Student: A phenylalanine lies amid the largely helical binding site of our target, a DUF6673 domain-containing protein. How does a 66-residue minibinder meet it?

The target: MIINGVELEDLDIYDVEVAEKYEKVIENINKNQKFEGLKDSVVIRKLCEEIFNVFNELFGEGTDRKVFGDRVNLKICLEAFASLTDQINSQKEELENIVSKYSPNRAQRRAKK

The starting binder: SEEEKAEAEEARLEKLTAETKAKLEKAQETLENNPDDTTISAIAIFNIIFYFLGIGAFKFRILLQQ

Predicted complex (target, then binder):
């Protein structure tokens, strides 16, 4: 996949080890997100660092340096995070479509008493 | 039984999905209501992206259990 003009290995979301990393990313981002009363520069840094951690967790240590270089830039980080999220979610939509086509008895299962 | 545990996990994930969608709507409202506050807008945009990622994760888990 291409993120911020950098080619990264595609995430195989059907691989259990990749799925576990993805779940861990979701759990870690949910923890300790406190932005109240912080200066703008501190908020910029914290948000960028969370995004760095997402890339390093999913693709391996050092990925943040590969994608972002030495810059801590909120626009670049948010755009990269949005692009990553869209690409992961579109892979899941493809599987959802396949499952829907080949699971014809879902309505019958719900109608069972 | 394993079937009962799978149904409970699906219900839990559906609840998390609904809660995350509610948080997503609130973050979108925050962005719309605070267009001139750069910091509030940045946090809201981050949260919007994060909640989209989270909803995708929960829906994927639900799909694998079907």
């Amino acid at each position: 996949m291409i993120i911020n003009g950098v080619e990264l290995e595609d995430l195989d979301i059907y691989d259990v080890e990749v799925a576990e990393k993805y779940e861990k990313v979701i759990e870690n981002i949910n923890k300790n997100q406190k932005f109240e009363g912080l200066k703008d520069s501190v908020v910029i840094r914290k948000l960028c660092e969370e995004i760095f951690n997402v890339f390093n967790e999913l693709f391996g240590e050092g990925t943040d340096r590969k994608v972002f270089g030495d810059r801590v830039n909120l626009k670049i980080c948010l755009e990269a995070f949005a692009s990553l999220t869209d690409q992961i979610n579109s892979q899941k939509e493809e599987l959802e479509n396949i499952v829907s086509k080949y699971s014809p008895n879902r309505a019958q299962r719900r109608a069972k008493k | 039984s394993e079937e009962e545990k799978a149904e409970a996990e699906e219900a839990r994930l559906e609840k998390l999905t609904a809660e995350t969608k509610a948080k997503l709507e609130k973050a979108q409202e925050t962005l719309e209501n605070n267009p001139d506050d750069t910091t509030i807008s940045a946090i809201a945009i981050f949260n919007i992206i994060f909640y989209f990622l989270g909803i995708g994760a929960f829906k994927f888990r639900i799909l694998l259990q079907q």

Tutor: All structures and outcomes here are predicted, and none is measured. That phenylalanine is the target's F81, and the binder's second helix sets F46, I49 and F50 against it. Farther along, the binder's L53 rests on the target's Y22, I26, T85 and I88.

Student: The first trial changes the binder with F46R, I49W and L63V. What happens?

Tutor: It is far less likely to bind, by the model, so the start stays. No reliable pose emerges to show the new contacts. Originally F46 and I49 cover a mostly nonpolar patch around the target's F81, and L63 meets its L95, E96 and V99. Charge and extra bulk plausibly suit that patch poorly, but no single change can be blamed.

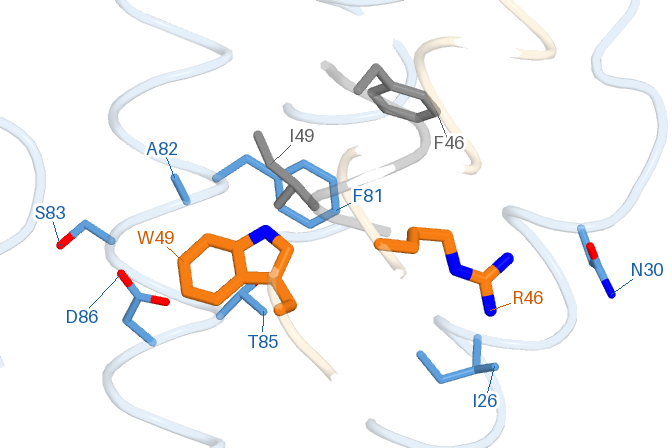
F46R and I49W overlaid on the earlier pose near target F81, A82 and T85, with old side chains gray, new ones orange and target residues blue. These views use one predicted model apiece and draw its polar contacts as dashes; a bond that most other predictions lack is treated as absent in the text.

Student: What about F52E alone?

Tutor: A large predicted gain makes this the best design so far. The contacts don't explain it: both residues form a backbone hydrogen bond with the target's N89, and glutamate even brings a like charge near its D86.

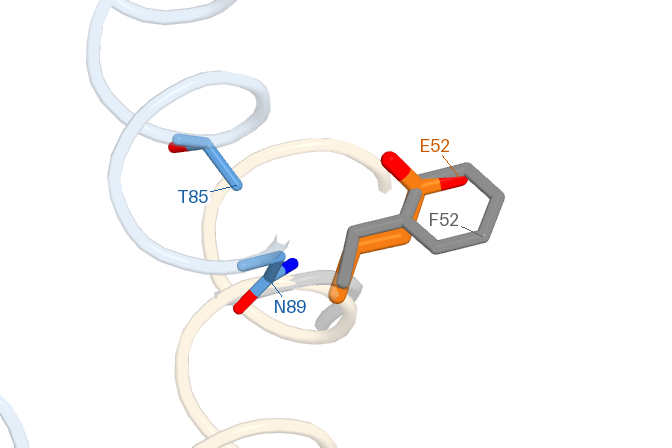
F52E beside the target's T85 and N89.

Student: Keeping E52, what do T39K and I49E do?

Tutor: The pair is predicted to bind much worse and is dropped. K39 forms a salt bridge with the target's D40, where threonine made a hydrogen bond. E49 still touches the target's F81 and A82 but loses T85. A charge against that nonpolar surface may cost more than the bridge returns.

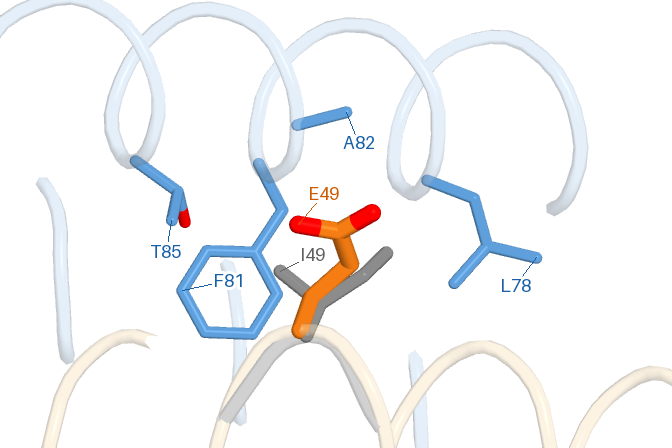
I49E with the target's L78, F81, A82 and T85.

Student: And the trial with T38L, F50K and K59E?

Tutor: It is predicted to bind better, and all three carry forward. K50 keeps phenylalanine's packing on the target's I29 and F81 and adds a hydrogen bond to the I29 backbone. Positions 38 and 59 had no stable partners; now L38 grazes the target's L74 and E59 forms a salt bridge with its K92. A backbone bond from L53 to the target's Y22 disappears. The credit can't be divided.

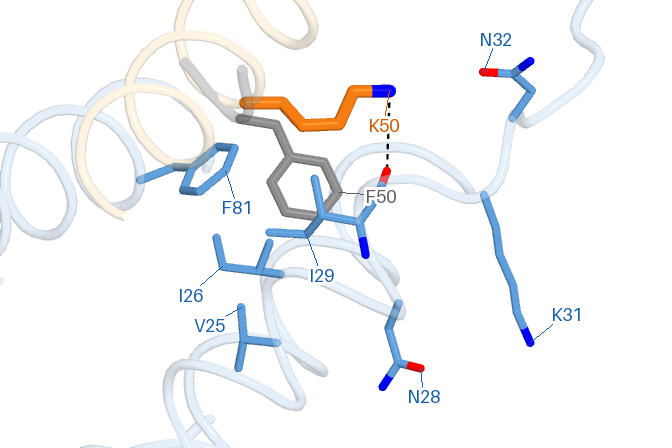
F50K near the target's I26, I29 and F81.

Student: What if K50L follows?

Tutor: That is a predicted loss, so lysine stays. Leucine also lies against the target's I29 and F81, but its side chain cannot hydrogen-bond. This suggests that lysine's polar tip helps here, while its carbon stem supplies the packing.

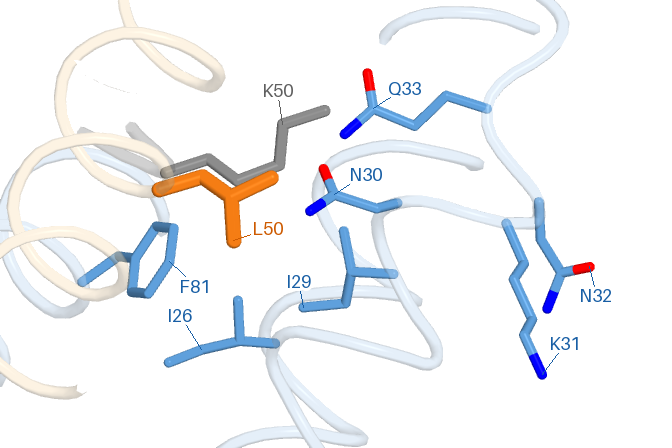
K50L near the target's I29, N30 and F81.

Student: How do L38K and F46Y fare?

Tutor: Predicted binding is about level, and neither is kept. Position 38 gives up its faint touch on the target's L74. Tyrosine meets the target's L47, E50, I51 and F81 just as phenylalanine does, so this pocket seems to accept either ring.

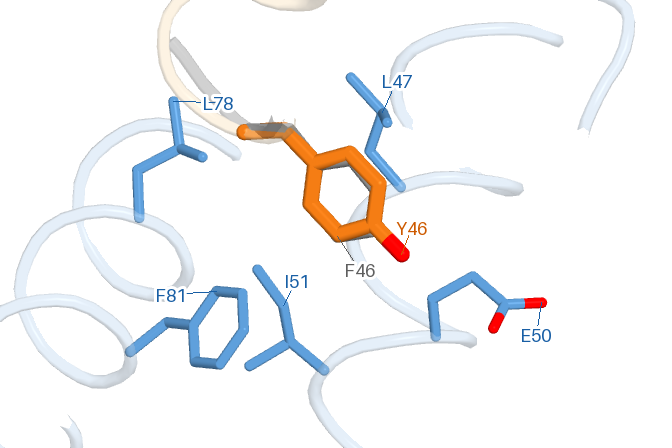
F46Y among the target's L47, E50, I51, L78 and F81.

Student: What comes of T39S with Q65L?

Tutor: This variant is more likely to bind, by the model, and becomes the best design so far. Serine preserves threonine's hydrogen bond to the target's D40 and its contact with V43, while neither residue at 65 has a lasting partner. The binder's L38 now leans on D40, but these contacts offer little explanation.

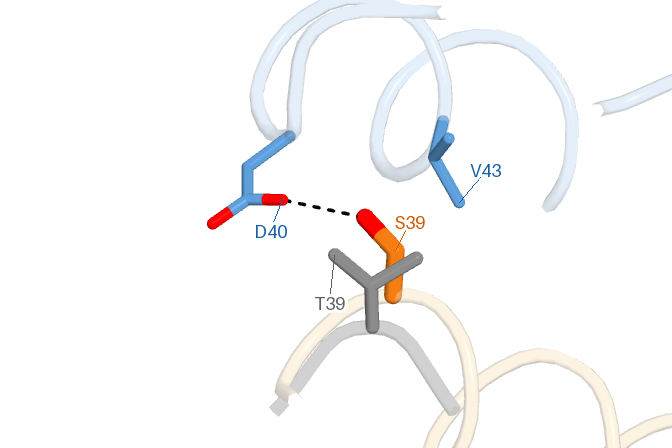
T39S beside the target's D40 and V43.

Student: Suppose A42F, I49F and A57I are added together.

Tutor: The predicted loss is large, and all are discarded. F42 adds the target's I44 to its contact with L74, but F49 trades the target's T85 for L78, and I57 loses the target's I26 and a backbone bond to Y22. Backbone bonds to the target's N89 and K92 also go. The larger side chains may shift the helix, despite a new salt bridge elsewhere.

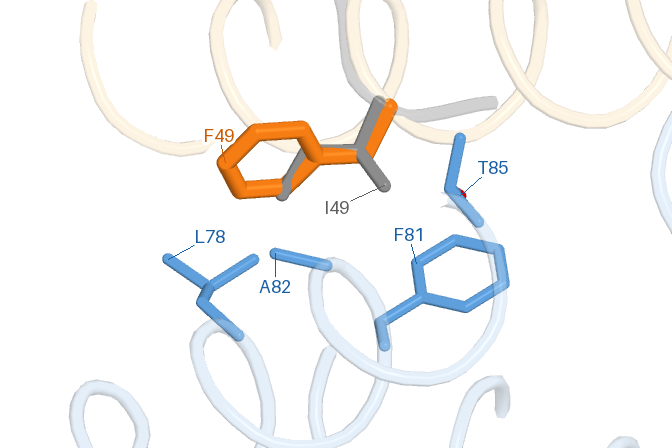
I49F with the target's L78, F81, A82 and T85.

Student: What about E10I, in the binder's first helix?

Tutor: The prediction is essentially unchanged, so the best design so far stands. Isoleucine gives up a salt bridge to the target's R109, and G56 loses its backbone bond to the target's K92. Apparently neither link is essential.

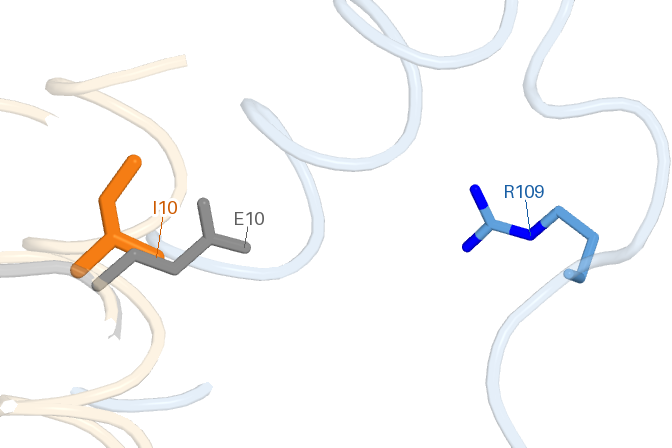
E10I with the target's R109.

Student: Back on the second helix, how does I49M do?

Tutor: It is predicted to bind worse, so I49 remains. Methionine holds the target's F81 and A82 but misses T85, and backbone bonds from E52 and G56 vanish, though other contacts appear. This lone change suggests that isoleucine's compact, branched shape matters beyond being nonpolar.

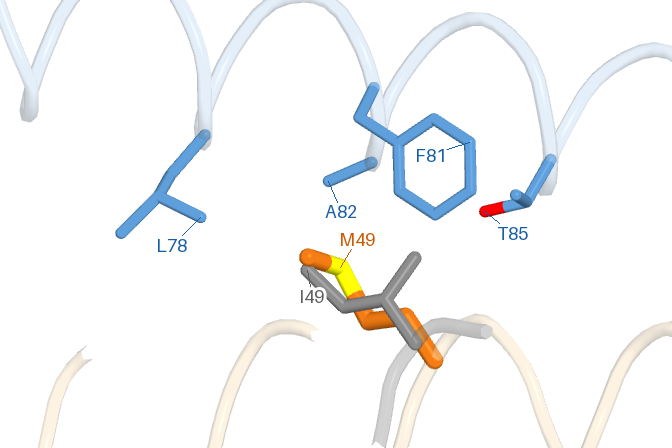
I49M beside the target's F81, A82 and T85.

Student: And I49W together with F60W?

Tutor: By the model, that design is much less likely to bind, and it is set aside. W49 also exchanges the target's T85 for L78. W60 retains the target's I13, Y14 and L95 but loses K92, and the binder's I45 and L53 shed packing too. Crowding at 49 would fit the earlier trials, though W60 may contribute.

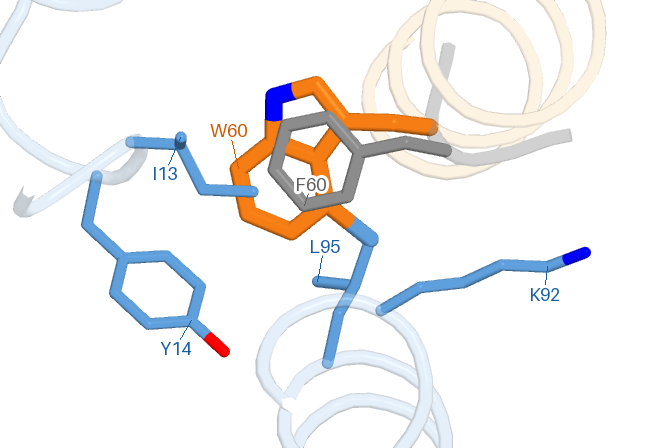
F60W among the target's I13, Y14, K92 and L95.

Student: Another trial pairs E10I with G54I. What is the result?

Tutor: A predicted gain, and both changes are kept. Glycine only brushes the target's I26 and I29, whereas I54 settles on its I26 and N30. The binder's F46 and L53 also pack more widely, although K50 and G56 lose hydrogen bonds and F58 leaves the target's I26. I10 again lacks the salt bridge. Since E10I alone made little difference, G54I probably supplies the gain by filling empty space.

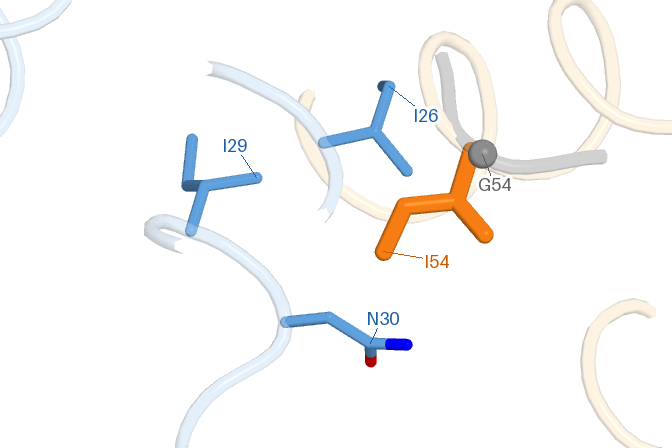
G54I beside the target's I26, I29 and N30.

Student: From there, what do S39E, I49V and Q66L give?

Tutor: They give a predicted loss and are not kept. E39 replaces a hydrogen bond to the target's D40 with a nearby like charge. V49 keeps isoleucine's partners, while L66, in the terminal loop, gains the target's V99 but loses a backbone bond to its R106. Repulsion is a plausible cause, though not an isolated one.

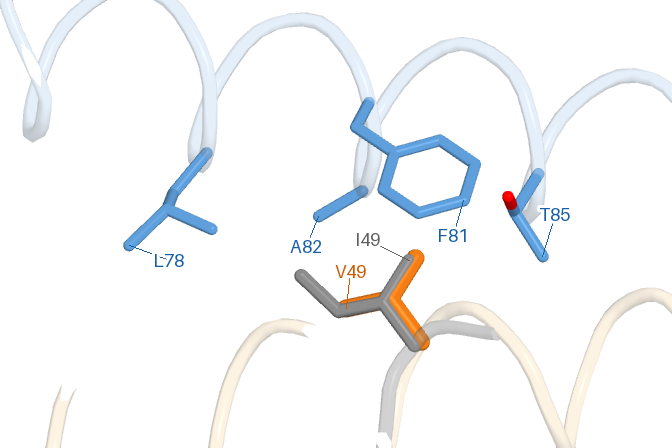
I49V with the target's L78, F81, A82 and T85.

Student: How about E3D, L53I and F60K?

Tutor: That variant is predicted to bind far worse, so nothing carries over. Position 3 makes no stable contact either way. I53 gains a backbone bond to the target's Y22 but loses its F81, T85 and I88. K60 bonds to the backbone of the target's I13 but leaves L95. The new hydrogen bonds seem not to repay the lost packing.

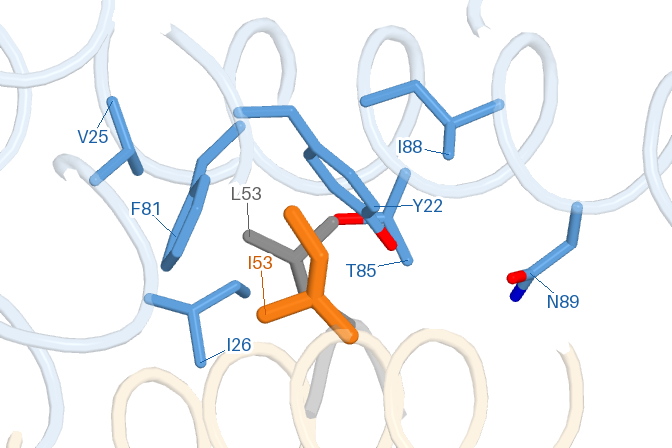
L53I among the target's Y22, I26, F81, T85 and I88.

Student: What happens with L53V, L63A and L64M?

Tutor: It is a large predicted loss, and the best design so far holds. V53 reaches only the target's I26 and T85. A63 loses the target's L95, which position 64 touches before and after. The shorter side chains probably leave gaps.

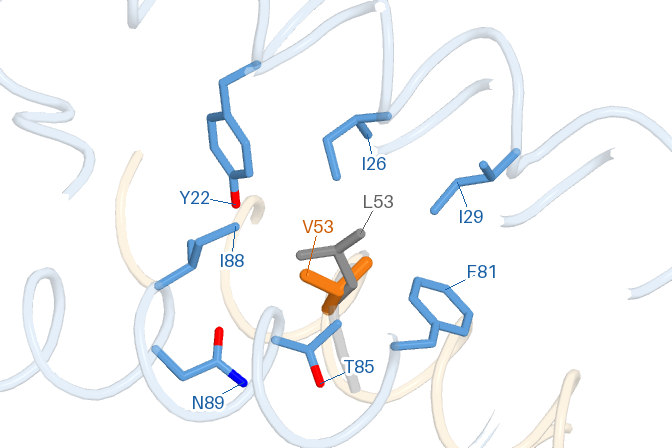
L53V near the target's Y22, I26, F81 and T85.

Student: And S39V with L53N?

Tutor: The model makes this one far less likely to bind, so both are dropped. V39 touches the target's D40 without serine's hydrogen bond. N53 hydrogen-bonds to the target's Y22 and T85 but loses F81 and I88. Polar bonds may be a poor substitute for leucine's reach, though V39 could share the blame.

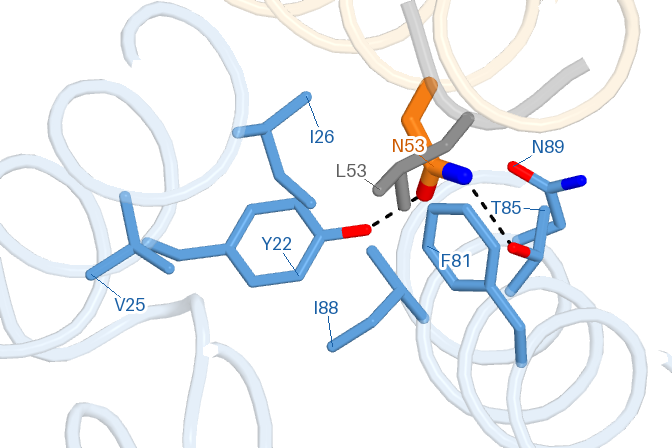
N53 replacing leucine (L53N) among the target's Y22, F81, T85 and I88.

Student: Which design comes out best overall?

Tutor: The one carrying E10I, T38L, T39S, F50K, F52E, G54I, K59E and Q65L. It is predicted to bind far better than the start, with a confidently modelled interface.

Its sequence: SEEEKAEAEIARLEKLTAETKAKLEKAQETLENNPDDLSISAIAIFNIIKYELIIGAFEFRILLLQ

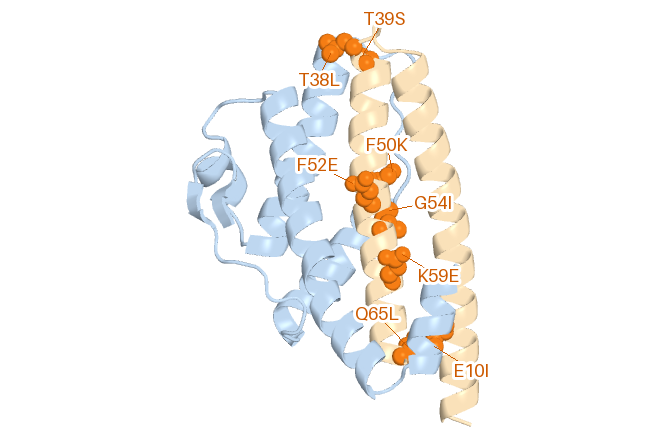
The final complex, with the target pale blue, the binder pale orange and side chains that differ from the start as orange spheres.

Student: So what does this target want from a binder?

Tutor: The predictions favor a helix with a closely fitted nonpolar face. Around the target's F81, that means an aromatic ring at binder position 46, isoleucine at 49 and leucine at 53. Isoleucine at 54 covers the target's I26 and N30, and phenylalanine at 60 covers its I13, Y14 and L95.

Alongside that face, they favor a small hydrogen-bonding residue at 39 for the target's D40, lysine at 50, possibly glutamate at 59 for the target's K92, and glutamate at 52, whose large predicted benefit remains unexplained.

They disfavor methionine at 49. From combined changes, and so less certainly, they also warn against charge at 46, 49 or 60, large rings at 49, an acid at 39, and any residue at 53 that falls short of leucine's reach.